A protein surface that mixes oily side chains with charged and polar ones sets a binder two tasks at once. It must cover the nonpolar patches, and it must offer new partners to any polar groups it takes away from water. That was the problem posed by this site on an HTH hxlR-type domain-containing protein from Pseudomonadota, approached here with a 90-residue minibinder. The structures were computed, and every effect on binding came from a prediction model's assessment of the interface, with nothing measured.

The target sequence was: MKLGGRNIPSDTCRLVGDILGQIGNKWSILIMVLLSDQPWTFNALRREIGVITQKMLTSTLRGLERDGFVSRTILPGSVVRVEYQLTRLGREALQPMNALATFALSRKDAVLASRRAYDDA

The starting binder was: NDPPNALTKEELVNFAFLLIFAGNALGVSDAHMDEALRLVEEMKKKPTSKERLKVLVRIHKALFSDLPDDADEDLGGFGAFSEAARRRRQ

Structure prediction before any mutation:
């Protein structure tokens, strides 16, 4: 905490890189967006997505849970069921993910113009 | 009526385009891309967030159903991140 803003720790750089890598993951994007609507049980998510393997869904949910974007609750009843939901941190993460899409769509012509200028130099 | 926390139409369309950009980076065919873009227009016509989410699932299927589940770990635009990870191990 008391670094006075002199250095960014290397662990922070690695963490930020890992978070950014997850933004590009096609399963994480879909699953977080589905969880933003309502809680889902594992089997309901798998059924709604249709084509995801159990192994892939398990590993994706575990990664999202480890990063604090998703939490799980064990439902009471005669059969053990687990319900997944987006945490506040996970809901907050949707905003920068969405803003990145907005930026790319709205600014693509500026990027293309810069690329033409660079390539023509 | 949508719940108070529901994503807006604009937000859901933006998430559909994130998936489309990922599909383009992974080399998804023009036919898969055209179907995904058609489904975006269908999504814009849906009156509720729940109906739009069902279209988002269909967009995901249109883009990625012919690719391995872990395709974005190995190849395409996301392969640049894998290249950086490989360099770090040197």
């Amino acid at each position: 905490m008391k670094l006075g803003g002199r250095n960014i720790p290397s662990d922070t750089c690695r963490l930020v890189g890992d978070i950014l890598g997850q933004i590009g993951n096609k399963w994480s994007i879909l699953i977080m967006v589905l969880l933003s609507d309502q809680p889902w049980t594992f089997n309901a998510l798998r059924r709604e997505i249709g084509v995801i393997t159990q192994k892939m869904l398990t590993s994706t949910l575990r990664g999202l849970e480890r990063d604090g974007f998703v939490s799980r609750t064990i439902l009471p009843g005669s059969v053990v069921r687990v319900e997944y939901q987006l945490t506040r941190l996970g809901r907050e993460a949707l905003q920068p993910m969405n803003a990145l899409a907005t930026f790319a769509l709205s600014r693509k012509d500026a990027v293309l113009a810069s690329r033409r200028a660079y390539d023509d130099a | 009526n949508d719940p108070p926390n529901a994503l807006t139409k604009e937000e859901l369309v933006n998430f559909a385009f994130l998936l489309i950009f990922a599909g383009n980076a992974l080399g998804v065919s023009d036919a898969h891309m055209d179907e995904a873009l058609r489904l975006v227009e269908e999504m814009k016509k849906k009156p509720t967030s729940k109906e739009r989410l069902k279209v988002l699932v269909r967009i995901h299927k249109a883009l990625f159903s012919d690719l391995p589940d872990d395709a974005d770990e190995d190849l395409g635009g996301f392969g640049a991140f894998s290249e950086a990870a490989r360099r770090r191990r040197q």

The binder's first helix lay against the target's L94, M97, N98, A101 and L105, and also reached K26, I29 and V33. Its third helix covered the target's L30, V33, E48 and I49, and the loop after it met K26, W27 and T53. All replacements were in the binder. Each mutant was made from and compared with the baseline, meaning the best design up to that point, and was set aside unless it became the new baseline.

The first mutant changed F to M at position 15, and predicted binding was essentially unchanged. In the binder's first helix, the phenylalanine had rested on the target's V33, L94, M97 and N98. Methionine lost L94 but kept the rest, which suggested that a flexible nonpolar chain could stand in for the ring.

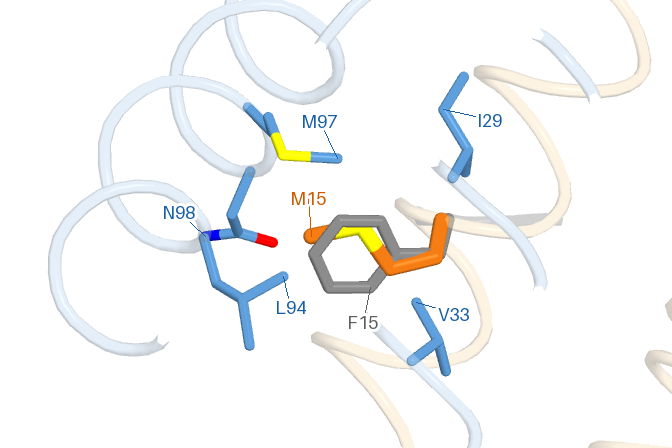
F to M at position 15 near the target's V33, L94, M97 and N98, with the old side chain gray, the new one orange and target residues blue. Only one of the repeated predictions is pictured each time, with dashes for its possible hydrogen bonds; the text goes by what most predictions agree on, which may be fewer bonds.

Replacing V with M at position 57, in the third helix, gave a poorer predicted binder. Valine had fitted against the target's L34, E48 and I49, whereas methionine no longer met I49. A short, branched side chain probably suited this spot better than a longer one.

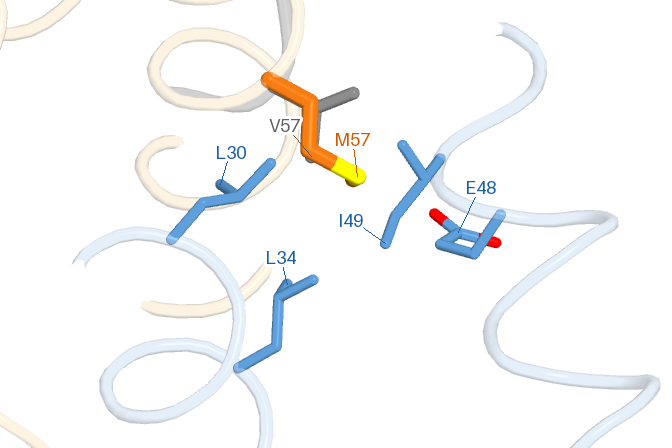
V to M at position 57, with the target's L34, E48 and I49.

With E to Q at position 11, predicted binding stayed about level. Both residues lay against the target's N98 and hydrogen-bonded to it through the binder's backbone. That bond needed no particular side chain, and the negative charge appeared dispensable.

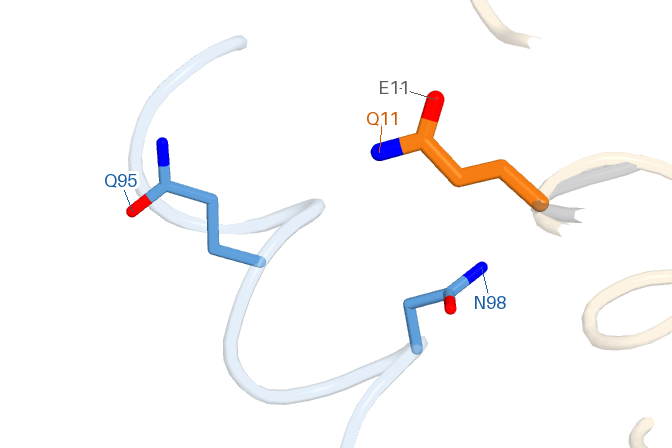
E to Q at position 11 beside the target's Q95 and N98.

The next mutant combined F to L at position 17, L to F at position 56 and V to L at position 57, and was predicted to bind more weakly. Residue 17 still met the target's L105, and residue 56 still covered L30 and V33, while residue 57 traded L34 for L30. Enlarging adjacent side chains may have disturbed the seating of the third helix, but the contacts changed little and identified no single cause.

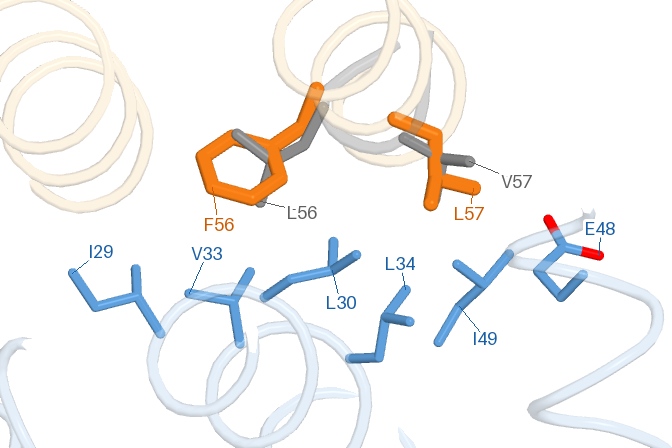
V to L at position 57 and L to F at position 56, with the target's L30, V33, L34, E48 and I49.

Together, L to F at position 7, F to M at position 15 and L to H at position 56 sharply reduced predicted binding. No reliable bound arrangement emerged, so there were no new contacts to read. Methionine 15 had been tolerated alone. A polar histidine facing the target's nonpolar L30 and V33 was a plausible liability, though it was not tested separately.

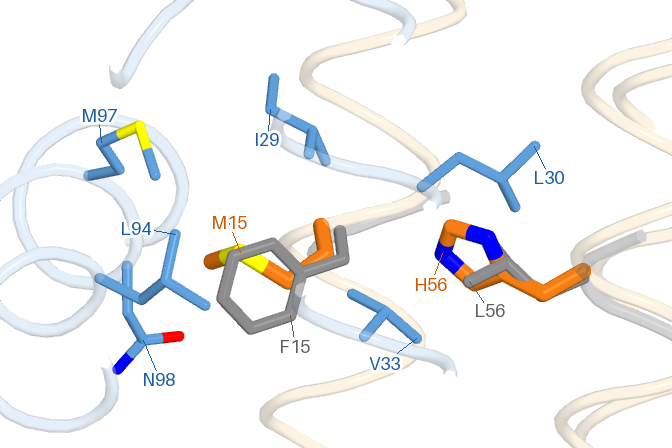
F to M at position 15 and L to H at position 56, with the target's L30, V33, L94 and M97.

Changing D to Q at position 69, in the loop after the third helix, produced a better predicted binder. Aspartate had hydrogen-bonded to the target's T53, lain against W27 and M56, and bonded through its own backbone to K26 and W27. Glutamine kept the backbone bonds, added packing against I52 and T53, and hydrogen-bonded to the target's backbone at V51 and T53. It is one carbon longer, and its amide can donate hydrogen bonds as well as accept them, which probably let it pair with this target loop. This mutant became the baseline.

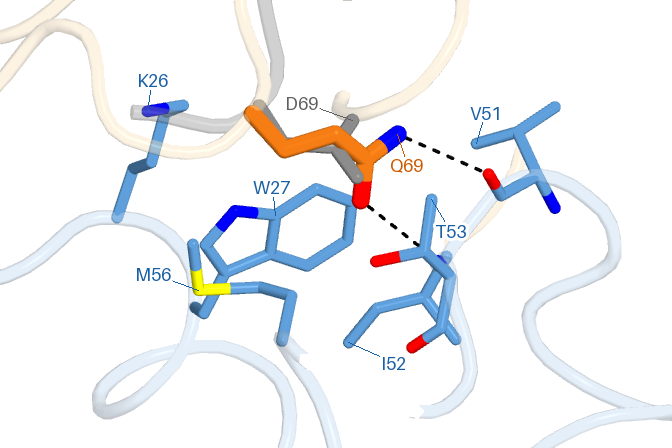
D to Q at position 69 among the target's K26, W27, V51, I52, T53 and M56.

Next came E to L at position 11, F to M at position 15 and F to N at position 21, and predicted binding improved. Leucine 11 stayed against the target's N98 without the backbone hydrogen bond, methionine 15 reached I29 in place of L94, and asparagine 21 gave up the ring's contacts with A104 and L105. The binder's N14 also gained a hydrogen bond to the backbone of the target's N98. The first helix may have settled differently, but no one replacement could be credited. All three were carried into the new baseline.

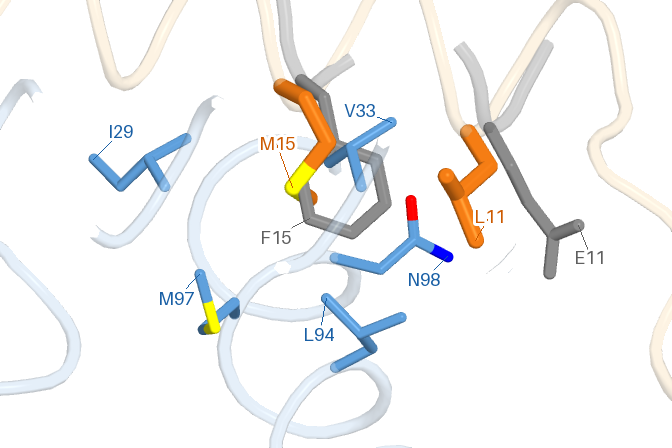
F to M at position 15 and E to L at position 11, with the target's I29, V33, L94, M97 and N98.

A mutant carrying N to G at position 14, Q to D at position 69 and L to A at position 75 was a far poorer predicted binder. Glycine lost the asparagine's hydrogen bonds to the target's N98 and T102, and its flexibility may also have loosened the helix. Aspartate 69 no longer reached the target's V51 or I52, while residue 75 had no lasting contact in either form. Undoing the glutamine probably contributed, with the loss at position 14 a likely further cost.

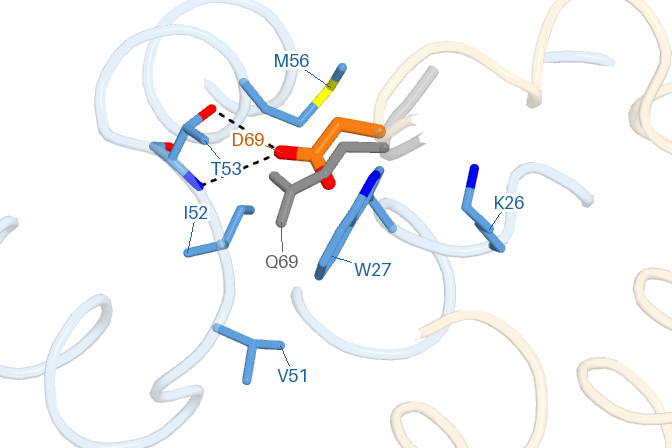
Q to D at position 69, with the target's K26, W27, V51, I52 and T53.

The combination of A to E at position 22, L to F at position 56 and Q to I at position 69 was expected to hurt binding. Residue 22 stayed at the fringe near the target's K26, and phenylalanine 56 kept the leucine's partners. Isoleucine 69, whose side chain cannot hydrogen-bond, only grazed the target's T53 and M56, and the binder's D72 lost its bond to the backbone of K26. A loosened binder loop was the likeliest explanation.

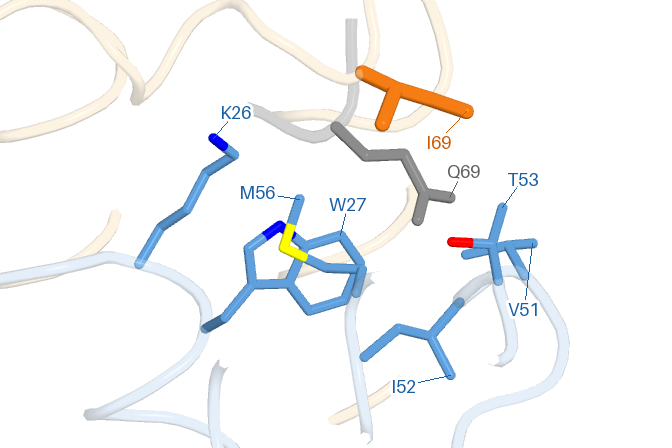
Q to I at position 69, with the target's K26, W27, T53 and M56.

Predicted binding fell steeply with L to F at position 18, L to Y at position 53 and L to N at position 56. The leucines had lain against the target's M97 and A101, its D37, and its L30 and V33, respectively. The mutant could not be placed with confidence. Crowding by the rings or a polar amide on a nonpolar patch could each have been responsible.

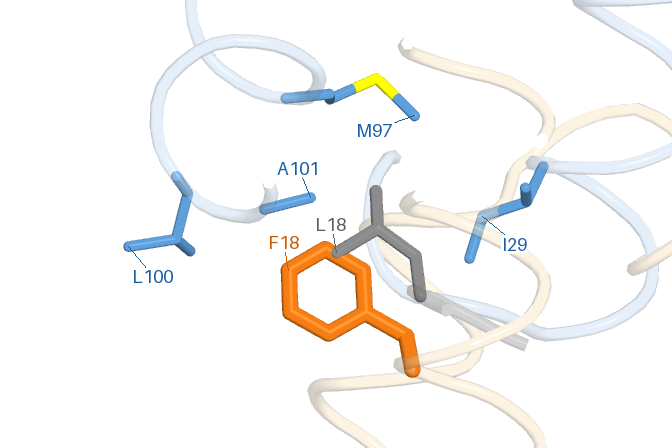
L to F at position 18 near the target's I29, M97, L100 and A101, with the mutant laid onto the earlier design's pose.

The single replacement of M with L at position 15 was predicted to make binding much weaker. Methionine had spanned the target's I29, V33, M97 and N98, but leucine held only V33 and M97, and the binder's N14 lost some of its contact with N98. Since phenylalanine and methionine had both served here, being nonpolar was evidently not enough. Leucine probably lacked the reach or shape to bridge these target helices.

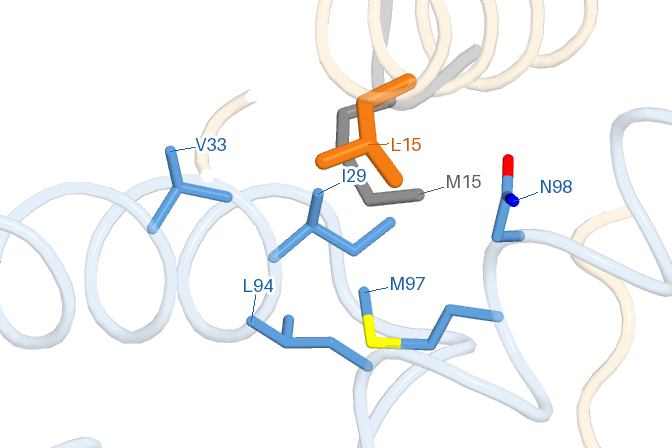
M to L at position 15 among the target's I29, V33, M97 and N98.

Another mutant took L to Y at position 18, F to L at position 64 and Q to H at position 69, and its predicted binding was greatly reduced. It yielded no trustworthy complex. The replacements had altered the residues facing the target's M97, K26 and the loop around T53 all at once, so the blame could not be divided, although this was again a mutant with a ring at position 18.

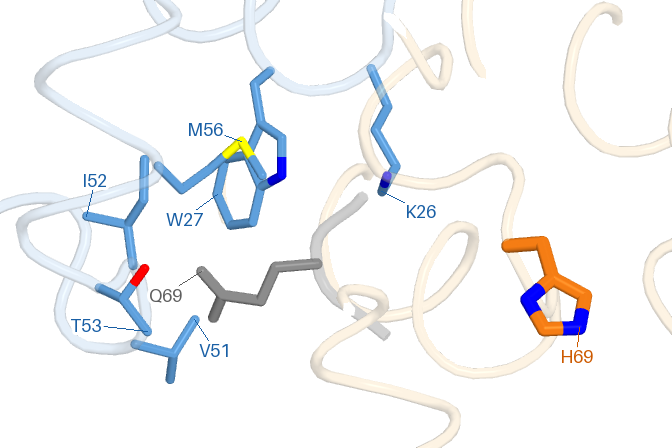
Q to H at position 69 near the target's K26, W27 and T53, with the mutant laid onto the earlier design's pose.

Within the binder's loop, P to N at position 68, Q to D at position 69 and D to A at position 72 made a poorer predicted binder. Residue 68 lost its slight touch on the target's K26. Alanine 72 gave up the salt bridge to that lysine and the hydrogen bonds to N25 and the K26 backbone. Aspartate 69 took over the salt bridge, and the binder's D74 picked up hydrogen bonds nearby, but the contacts from V51 to M56 of the target were gone. Pairing the charge apparently did not make up for the losses.

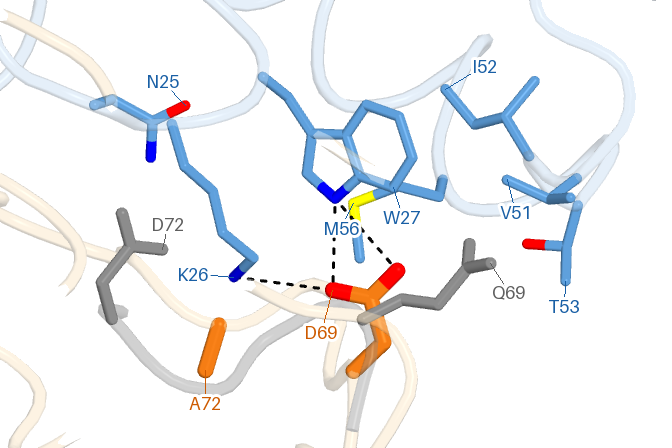
Q to D at position 69 and D to A at position 72, with the target's N25, K26, W27 and T53.

Making L to F at position 7, L to M at position 11 and D to H at position 72 left predicted binding much as it was. Phenylalanine 7 moved from the target's D37 onto V33, S36 and L94, while methionine 11 only brushed Q95 and N98. Histidine 72 lost the salt bridge to the target's K26, though the backbone of the binder's A71 now bonded to that residue. Either gains offset losses or the salt bridge mattered little.

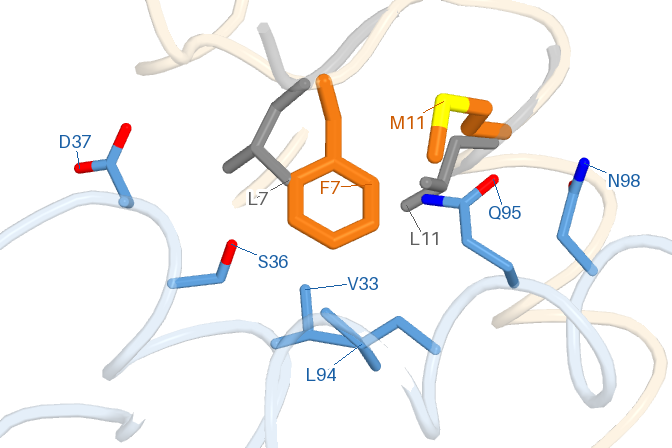
L to F at position 7 and L to M at position 11, with the target's V33, S36, D37, L94 and N98.

A mutant with F to L at position 17, H to N at position 60 and G to R at position 77 was predicted to bind far more weakly. Leucine 17 still met the target's L105, and arginine 77 found no regular partner. Histidine 60 had hydrogen-bonded to the backbone of the target's K26 while lying against W27 and L30, whereas asparagine kept only L30. The binder's Q69 also lost contacts with K26 and W27. The histidine may therefore have helped seat the loop, though its effect was not isolated.

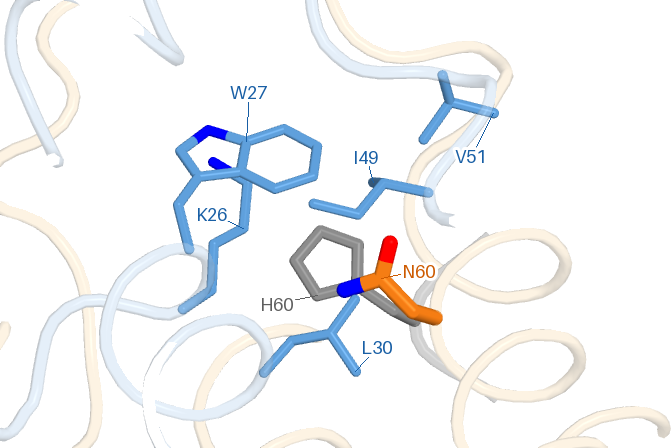
H to N at position 60 beside the target's K26, W27 and L30.

Returning L to E at position 11 made no appreciable difference to predicted binding. Glutamate lay against the target's N98 as leucine had, although the binder's N14 lost its bond to the N98 backbone. This suggested that neither the leucine nor that bond had been central to the earlier three-replacement gain.

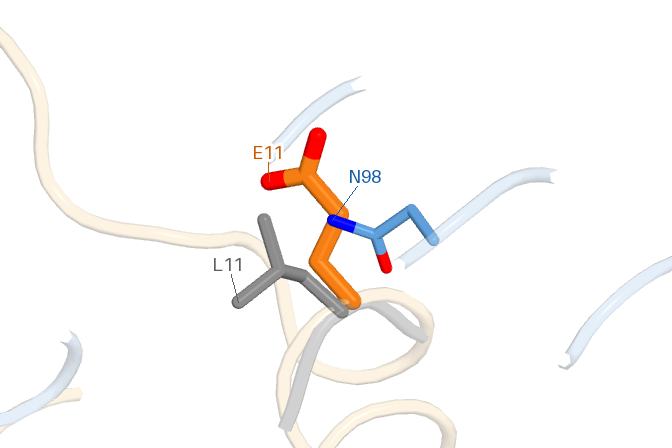
L to E at position 11 beside the target's N98.

Predicted binding was reduced by L to A at position 7, E to H at position 10 and F to Y at position 17. Alanine 7 no longer reached the target's D37, histidine 10 gained a hydrogen bond to T102, and tyrosine 17 stayed on L105. Farther away, the binder's D72 lost its hold on the target's K26. That loss had been tolerated in another mutant, so the contacts offered no clear explanation.

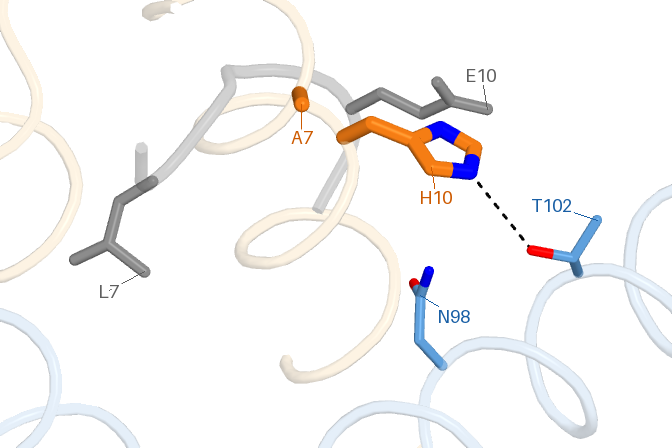
L to A at position 7 and E to H at position 10, with the target's N98 and T102 and the old binder laid onto the new pose.

After L to V at position 11, predicted binding was again about the same. The shorter valine only skimmed the target's N98. Charged, polar and nonpolar residues had now all been accepted here, as might be expected at the rim of an interface.

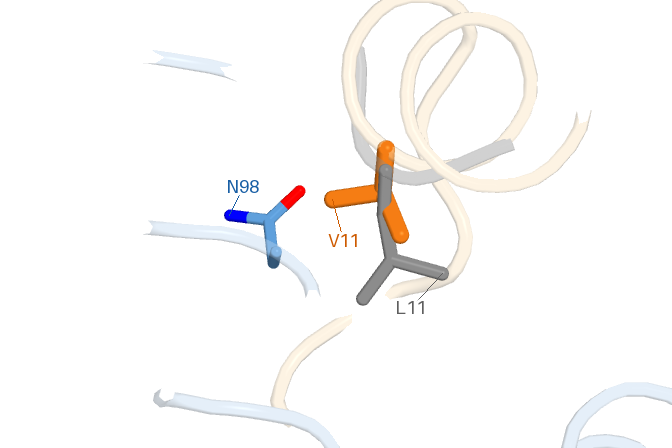
L to V at position 11 beside the target's N98.

The set of L to N at position 18, N to G at position 21 and E to D at position 73 gave a better predicted binder. Leucine 18 had lain against the target's M97 and A101. Asparagine instead sat against I29 and M97 and hydrogen-bonded to the backbone of M97, while residues 21 and 73 had no persistent target contact before or after. A compact amide that both fitted the space and found a partner was the most plausible source of the gain, but it was not tested alone. This mutant became the baseline.

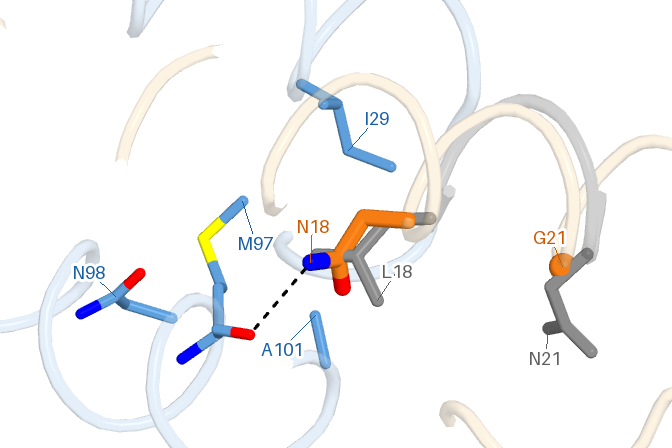
L to N at position 18 and N to G at position 21, with the target's I29, M97, N98 and A101.

That design was the best overall, a far better predicted binder than the start, with a confidently modelled interface. It differed from the start in carrying L11, M15, N18, G21, Q69 and D73.

Its sequence was: NDPPNALTKELLVNMAFNLIGAGNALGVSDAHMDEALRLVEEMKKKPTSKERLKVLVRIHKALFSDLPQDADDDLGGFGAFSEAARRRRQ

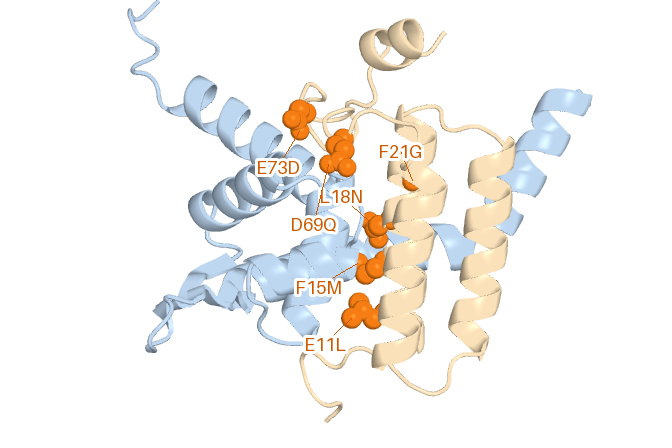
The whole final complex, with the target pale blue, the binder pale orange and side chains that differ from the start as orange spheres.

For this target, the predictions favored nonpolar packing joined to hydrogen bonds with the target's backbone. The clearest preferences were for glutamine at binder position 69, reaching the target's loop from V51 to T53, and for a far-reaching nonpolar side chain at position 15, methionine or phenylalanine, spanning V33, M97 and N98. Position 57 did better with compact valine against the target's E48 and I49. Evidence from combined replacements also supported asparagine at 14 for the target's N98 and T102, asparagine at 18 for the M97 backbone, phenylalanine at 17 for L105, leucine at 56 for L30 and V33, and histidine at 60 for K26 and W27. Position 11 accepted varied chemistry, and position 21 needed no target contact.

The predictions argued most directly against leucine at binder position 15, methionine at 57 and aspartate at 69. Rings at 18, polar or aromatic residues at 56, and isoleucine or histidine at 69 appeared only in poorer predicted binders, always alongside other replacements, and so were choices to avoid on less certain grounds.